The target is acylphosphatase from Micrococcales.

Target sequence: MVRVHVVVHGMVQGVGFRFSARVEAQRHGVTGWVRNRSDGAVEAELEGEPAAIDRMLAWFDEGPPGASVSSMTSSDLEPTGEPGFRVLS

Starting minibinder sequence: PARRFPLRIRSRDKNPEYRERAREVERMYNDPELSNEEKRRIARELIRLVERELREARRRGADRDTIEDLEIELEILREVLELVRENIEYERQ

Co-folded model of the target and the binder:
Amino acid sequence: MVRVHVVVHGMVQGVGFRFSARVEAQRHGVTGWVRNRSDGAVEAELEGEPAAIDRMLAWFDEGPPGASVSSMTSSDLEPTGEPGFRVLS
Amino acid sequence: PARRFPLRIRSRDKNPEYRERAREVERMYNDPELSNEEKRRIARELIRLVERELREARRRGADRDTIEDLEIELEILREVLELVRENIEYERQ
């Protein structure tokens, strides 16, 4: 199990990013959370098998139709084992 | 958790020089020889330099791609600074 923190900037809010992220997380068996930040970014923590996390990060780099990602930063965290995928805000 | 390594940065800068600068920032953050306090100092200095570059570019009427690349770099540096601040706070616990 791997856990990552990820932030995307660009035209990423108001385009269904968080809802689409939950759908993708469920599809790949990824747990964690996603939220909108007040600076316009979308922030998430993602936990799952390494291949599933690779697919999620590739998805975050593009986002849903209508999104325009200008940058993505990610870093590794210790896994927590917490179940579910939550939309926090 | 406060320990967030390694950092990976992907940017859509149009000019390859700015993409290389982003890779240098990534290497700085991930450098085990630098303390988090040193990383904070470097990140703050880089932010000041890029903010100056952006102001000068706007003043001279630089093209849109140049302005956008500088804005992306500044966003990246601000993310890095926030991560370093979190690591410092974790060390103090």

All structures and effects on binding described here are computed predictions, not measurements.

The first variant carries Ile9→Met in the binder's first strand, and its predicted binding is far weaker than that of the starting design. Ile9 rests against target Thr73, whereas with methionine the binder cannot be placed on the target with confidence. Isoleucine is β-branched and suits a strand, so the longer, more flexible methionine may support this segment less well. The starting design remains the current lead.

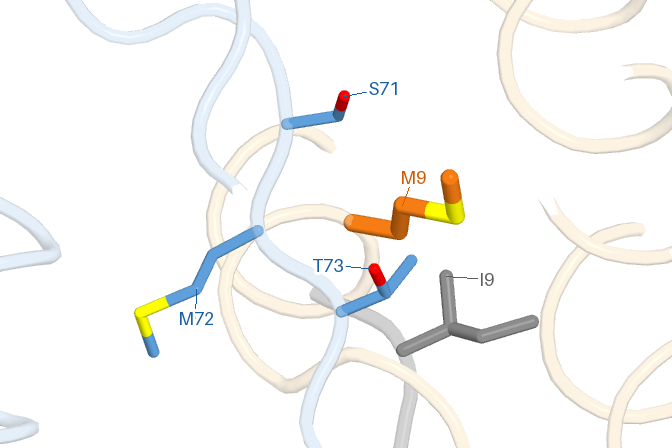
Ile9→Met is overlaid on the earlier design's pose near target Ser71, Met72 and Thr73, with the old side chain gray, the new one orange and target residues blue. The close-ups each come from a single predicted structure, whose polar contacts are dashed; some don't hold up in repeat predictions, and the text doesn't count them.

Arg8→Asn, one position earlier in the strand, is predicted to destabilize the complex severely. Arg8 pairs its backbone with target Ser74, makes a further hydrogen bond to that serine and forms a salt bridge with target Asp76. The variant has no reliable bound model. Asparagine cannot supply the salt bridge, and its poor preference for strands may compound the loss.

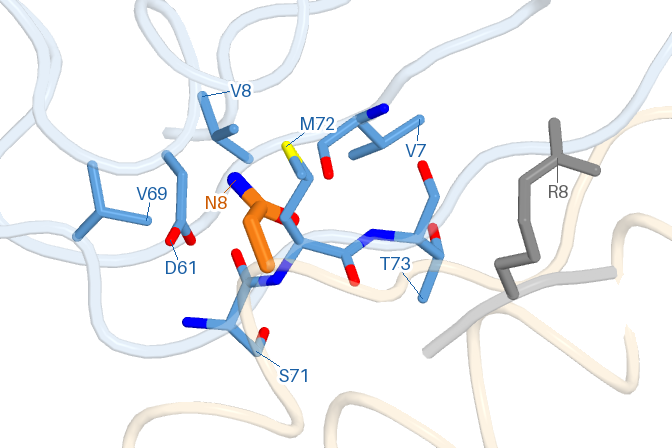
Arg8→Asn is superimposed on the earlier pose, with target residues including Ser71, Met72 and Thr73.

With Ile9→Glu, predicted affinity is far lower. The isoleucine that lies against target Thr73 is gone, and no trustworthy binding arrangement emerges. Since both a charged and a flexible nonpolar replacement fare badly, the position probably depends on the shape of isoleucine as well as its hydrophobicity.

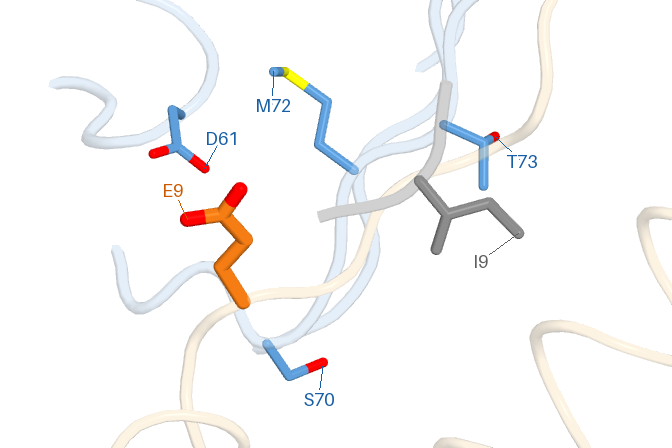
Ile9→Glu is placed on the earlier pose beside target Ser70, Met72 and Thr73.

The Leu7→Glu variant is expected to be a much weaker binder. Leu7, also in the first strand, only grazes target Thr73, Ser74 and Ser75, yet replacing it leaves the binder's placement uncertain. Such light contact does not explain so large an effect. The leucine may help hold the strand against the rest of the binder, a role ill suited to a charged side chain.

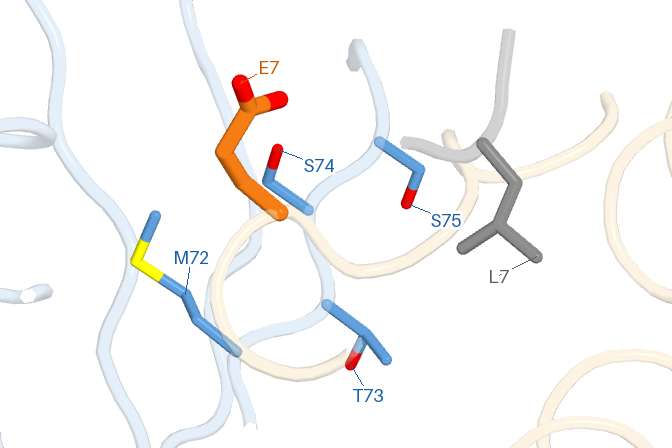
Leu7→Glu is laid over the earlier pose alongside target Thr73, Ser74 and Ser75.

Phe5→Gly, near the start of the same strand, makes predicted binding stronger. The phenylalanine has only marginal contact with target Ser75 and Asp76, while the glycine forms a backbone hydrogen bond with Asp76. Elsewhere, binder Arg4 loses its salt bridge to target Glu45, and binder Pro6 no longer rests on Asp76. Removing the ring plausibly frees the backbone to extend its pairing with the target strand, outweighing those losses. This variant becomes the current lead.

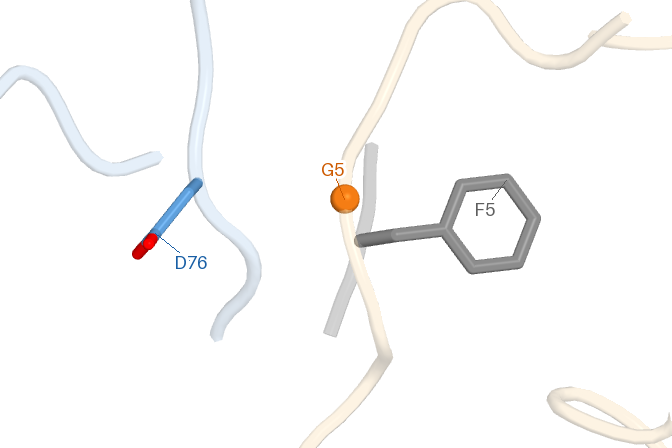
Phe5→Gly is shown next to target Asp76.

In the binder's third helix, Glu79→Tyr lowers predicted affinity. Glu79 forms a salt bridge with target Arg37 and a hydrogen bond with His9, although it sits near the like-charged Asp39. Tyrosine keeps the packing against target Val7 and Thr73 but trades those polar links for hydrogen bonds to target His5 and Ser75. Binder Pro6 and Leu83 gain contacts, while others at target Ser70 and Ser71 disappear. The new interactions apparently do not repay the lost ones.

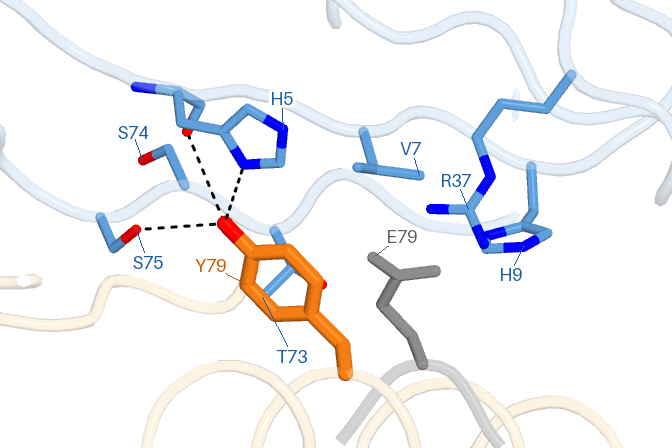
Glu79→Tyr appears among target His5, Val7, His9, Arg37, Thr73 and Ser75.

Ile76→Val, in the same helix, leaves predicted binding about the same. Isoleucine sits against target Ser71, which the smaller valine scarcely reaches. That contact seems to contribute little by itself, and the current lead keeps Ile76.

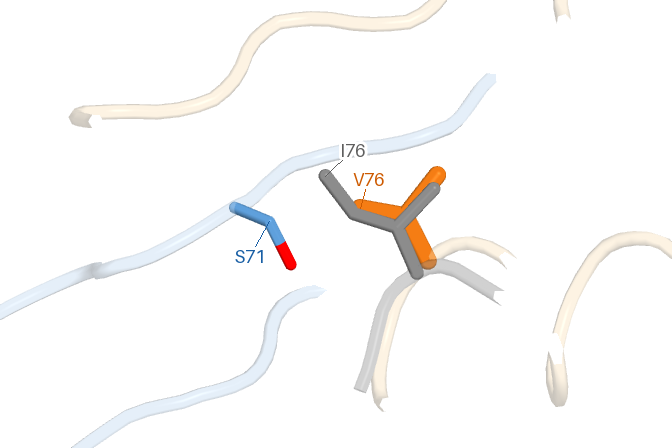
Ile76→Val is shown beside target Ser71.

Predicted affinity is essentially unchanged by Arg4→Gln, in the loop before the binder's first strand. Arg4 hydrogen-bonds to target His5 and lies against both His5 and Leu77, whereas glutamine retains only the Leu77 contact. Neither the positive charge nor the link to His5 appears essential here. The substitution is not carried forward.

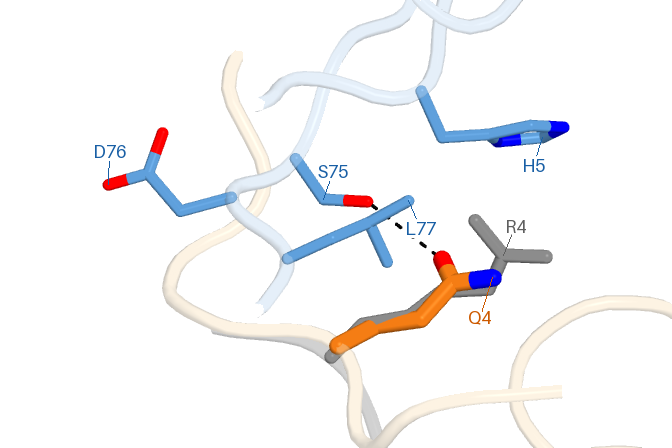
Arg4→Gln is drawn with target His5, Ser75, Asp76 and Leu77.

Arg8→Gln is predicted to destabilize the complex. Glutamine preserves the backbone pairing with target Ser74 but loses the additional hydrogen bond to it and the salt bridge to target Asp76. This suggests that the arginine side chain matters in its own right. Glutamine generally suits strands better than asparagine, which may be why the setback is milder than with Arg8→Asn, although the two were made in different leads.

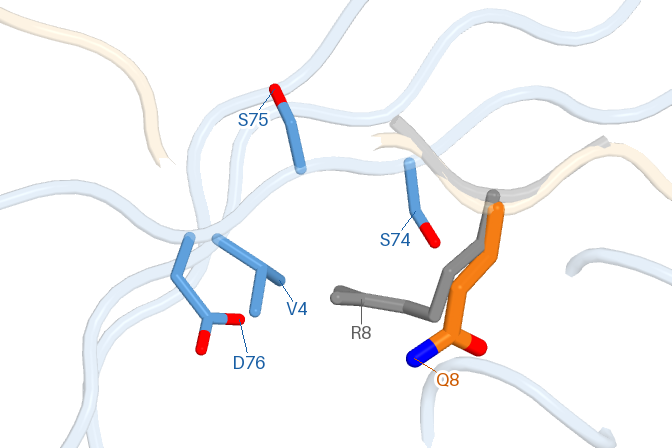
Arg8→Gln is seen with target Val4, Ser74, Ser75 and Asp76.

For Arg12→Met, in the loop just after the binder's first strand, predicted binding is far weaker. Arg12 forms salt bridges with target Asp61 and Glu62 and hydrogen-bonds to the backbones of Asp61 and Val69. Methionine keeps the backbone pairing and packing with target Ser70 but none of those other links. This acidic patch seems to need the charge and hydrogen-bond donors of arginine, which a long nonpolar chain cannot provide.

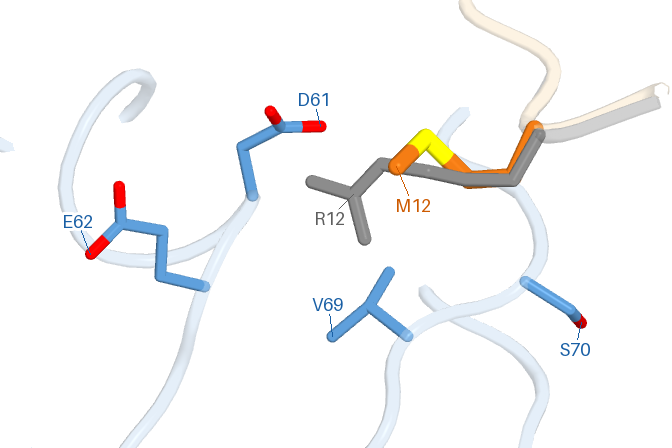
Arg12→Met is shown among target Asp61, Glu62, Val69 and Ser70.

Arg10→Asp, within the strand, is expected to give a much weaker binder. The backbone hydrogen bond to target Met72 survives, but the packing against that methionine is lost. Hydrogen bonds from binder Arg12 to target Val69 and from binder Glu75 to target Ser70 also disappear. Aspartate is probably too short to cover Met72, and its negative charge may be unwelcome near target Asp61.

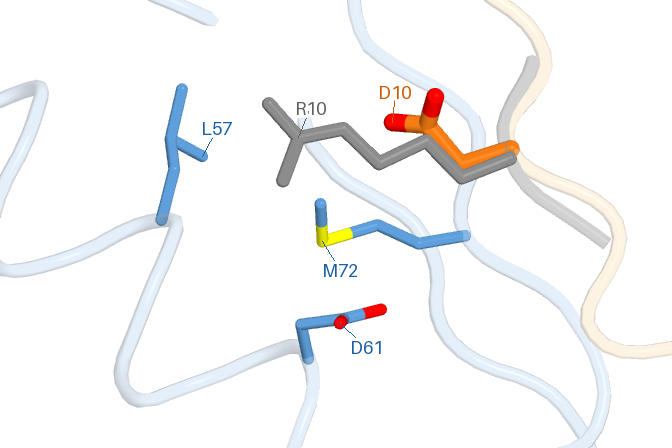
Arg10→Asp appears with target Leu57, Asp61 and Met72.

Glu75→Arg, a charge reversal in the third helix, is predicted to stabilize the complex. Both side chains lie against target His9, and arginine gives up the glutamate's hydrogen bond to target Ser70. Farther away, binder Pro6 gains packing and a backbone hydrogen bond with target Asp76. The local contacts do not explain the improvement, which may reflect a small shift in how the binder sits or a better charge balance. The variant, carrying both Gly5 and Arg75, becomes the current lead.

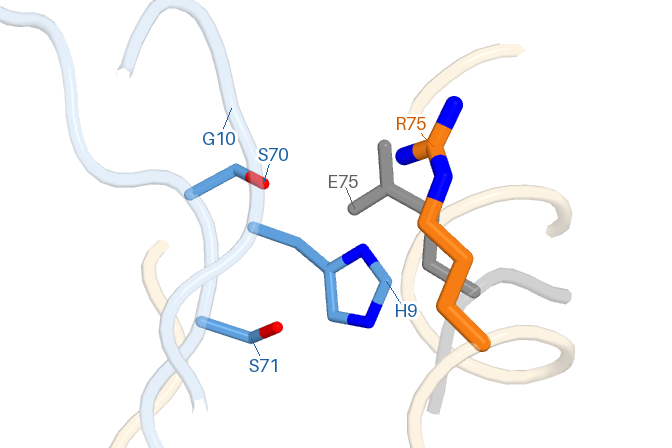
Glu75→Arg is drawn near target His9, Gly10, Ser70 and Ser71.

With Arg3→Ile in the binder's N-terminal loop, predicted affinity is lower. Arg3 only brushes target Asp76 and Leu77, and isoleucine brushes Asp76 alone, so direct contacts offer little explanation. Arginine may provide a longer-range attraction to this acidic stretch of the target, or simply suit a loop better than a hydrophobic residue does.

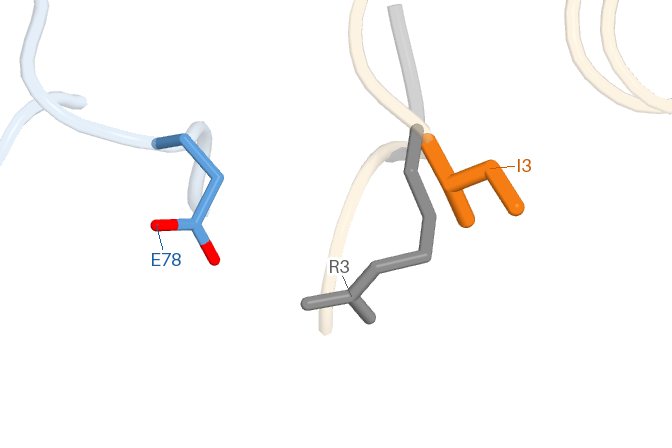
Arg3→Ile is shown with target Glu78.

Leu7→Tyr makes predicted binding far weaker. Tyrosine settles against target Thr73, which leucine hardly reaches, and the binder's third helix gains contacts with target His9 and Thr73. However, binder Pro6 loses its backbone bond and packing with target Asp76, and binder Arg10 no longer lies against target Met72. The bulky ring may shift the strand away from its best fit. Together with Leu7→Glu, this suggests that leucine has a structural role requiring a nonpolar side chain of moderate size.

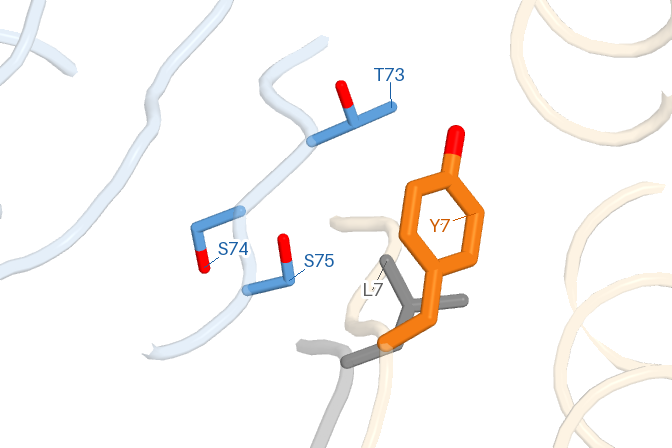
Leu7→Tyr is seen alongside target Thr73, Ser74 and Ser75.

Ser11→Asp, at the end of the first strand, is predicted to destabilize the complex greatly. Either residue makes only faint contact with target Ser70 and Ser71, but the surroundings change. Binder Arg12 loses its hydrogen bond to target Val69, and binder Ile72 and Ile76 come away from Ser70 and Ser71, respectively. New contacts from binder Arg4, Ile72 and Arg75 do not compensate. A carboxylate may be hard to accommodate here without disturbing the neighbouring Arg12 and the helix.

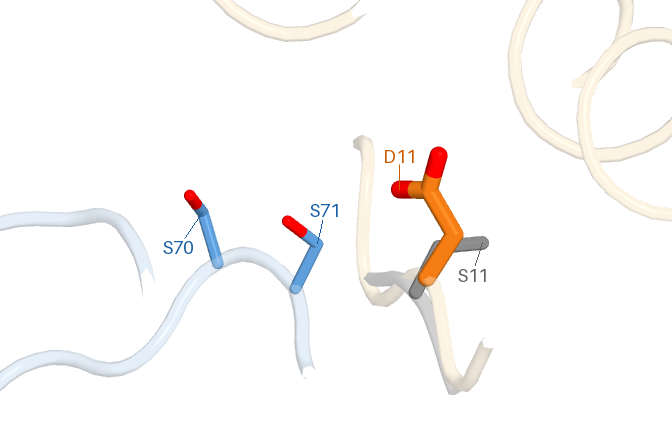
Ser11→Asp is shown beside target Ser70 and Ser71.

The Arg4→His variant is expected to be a stronger binder. Histidine keeps the packing against target His5 and Leu77, gives up the hydrogen bond to His5, and adds both packing and a hydrogen bond with target Ser75. A salt bridge that binder Arg10 makes with target Asp61 in the current lead is lost. Since glutamine also drops the His5 bond without evident cost, the gain plausibly comes from the compact ring fitting against His5 while engaging Ser75. This substitution is kept.

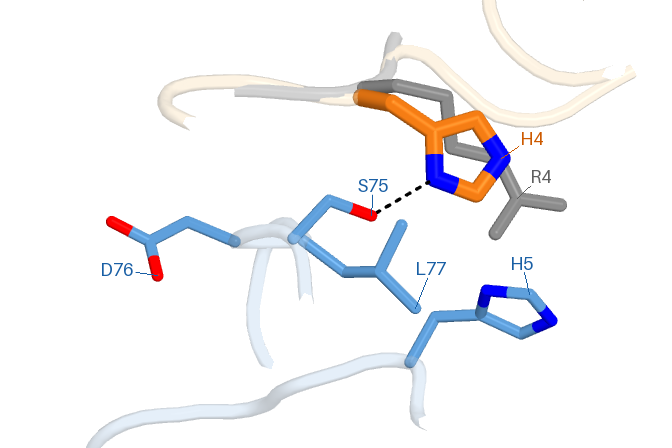
Arg4→His is drawn among target His5, Ser75, Asp76 and Leu77.

The best design overall combines Phe5→Gly, Glu75→Arg and Arg4→His, and its predicted binding is far stronger than that of the starting design, with a confidently modelled interface.

Final sequence: PARHGPLRIRSRDKNPEYRERAREVERMYNDPELSNEEKRRIARELIRLVERELREARRRGADRDTIEDLEIELRILREVLELVRENIEYERQ

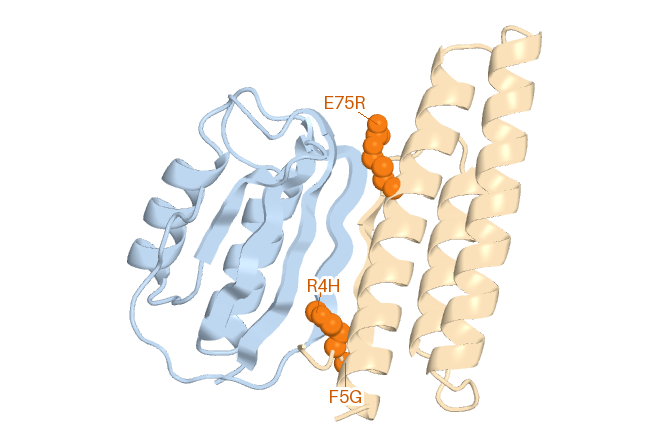
The whole final complex is shown with the target pale blue, the binder pale orange and the side chains that differ from the start as orange spheres.

The predictions favor a binder whose first strand and adjoining loop pair with the target from Ser70 to Asp76, through the backbones of binder Gly5, Pro6, Arg8, Arg10 and Arg12. Long, positive side chains reinforce that pairing: Arg8 reaches target Asp76, Arg10 covers target Met72, and Arg12 engages target Asp61 and Glu62. Between them, the preferred residues are a medium-sized nonpolar leucine at position 7, a β-branched isoleucine at 9 and a small, neutral serine at 11. Near the N-terminus, the models prefer arginine at 3, a compact hydrogen-bonding ring at 4 and glycine at 5.

On the binder's third helix, they favor glutamate at 79, facing target Arg37 and His9, and arginine over glutamate at 75, while position 76 accepts either isoleucine or valine. They argue against acidic residues at positions 7, 9, 10 and 11, against neutral replacements for Arg8 or Arg12, and against tyrosine at 7 or 79, where new contacts come at the expense of existing ones.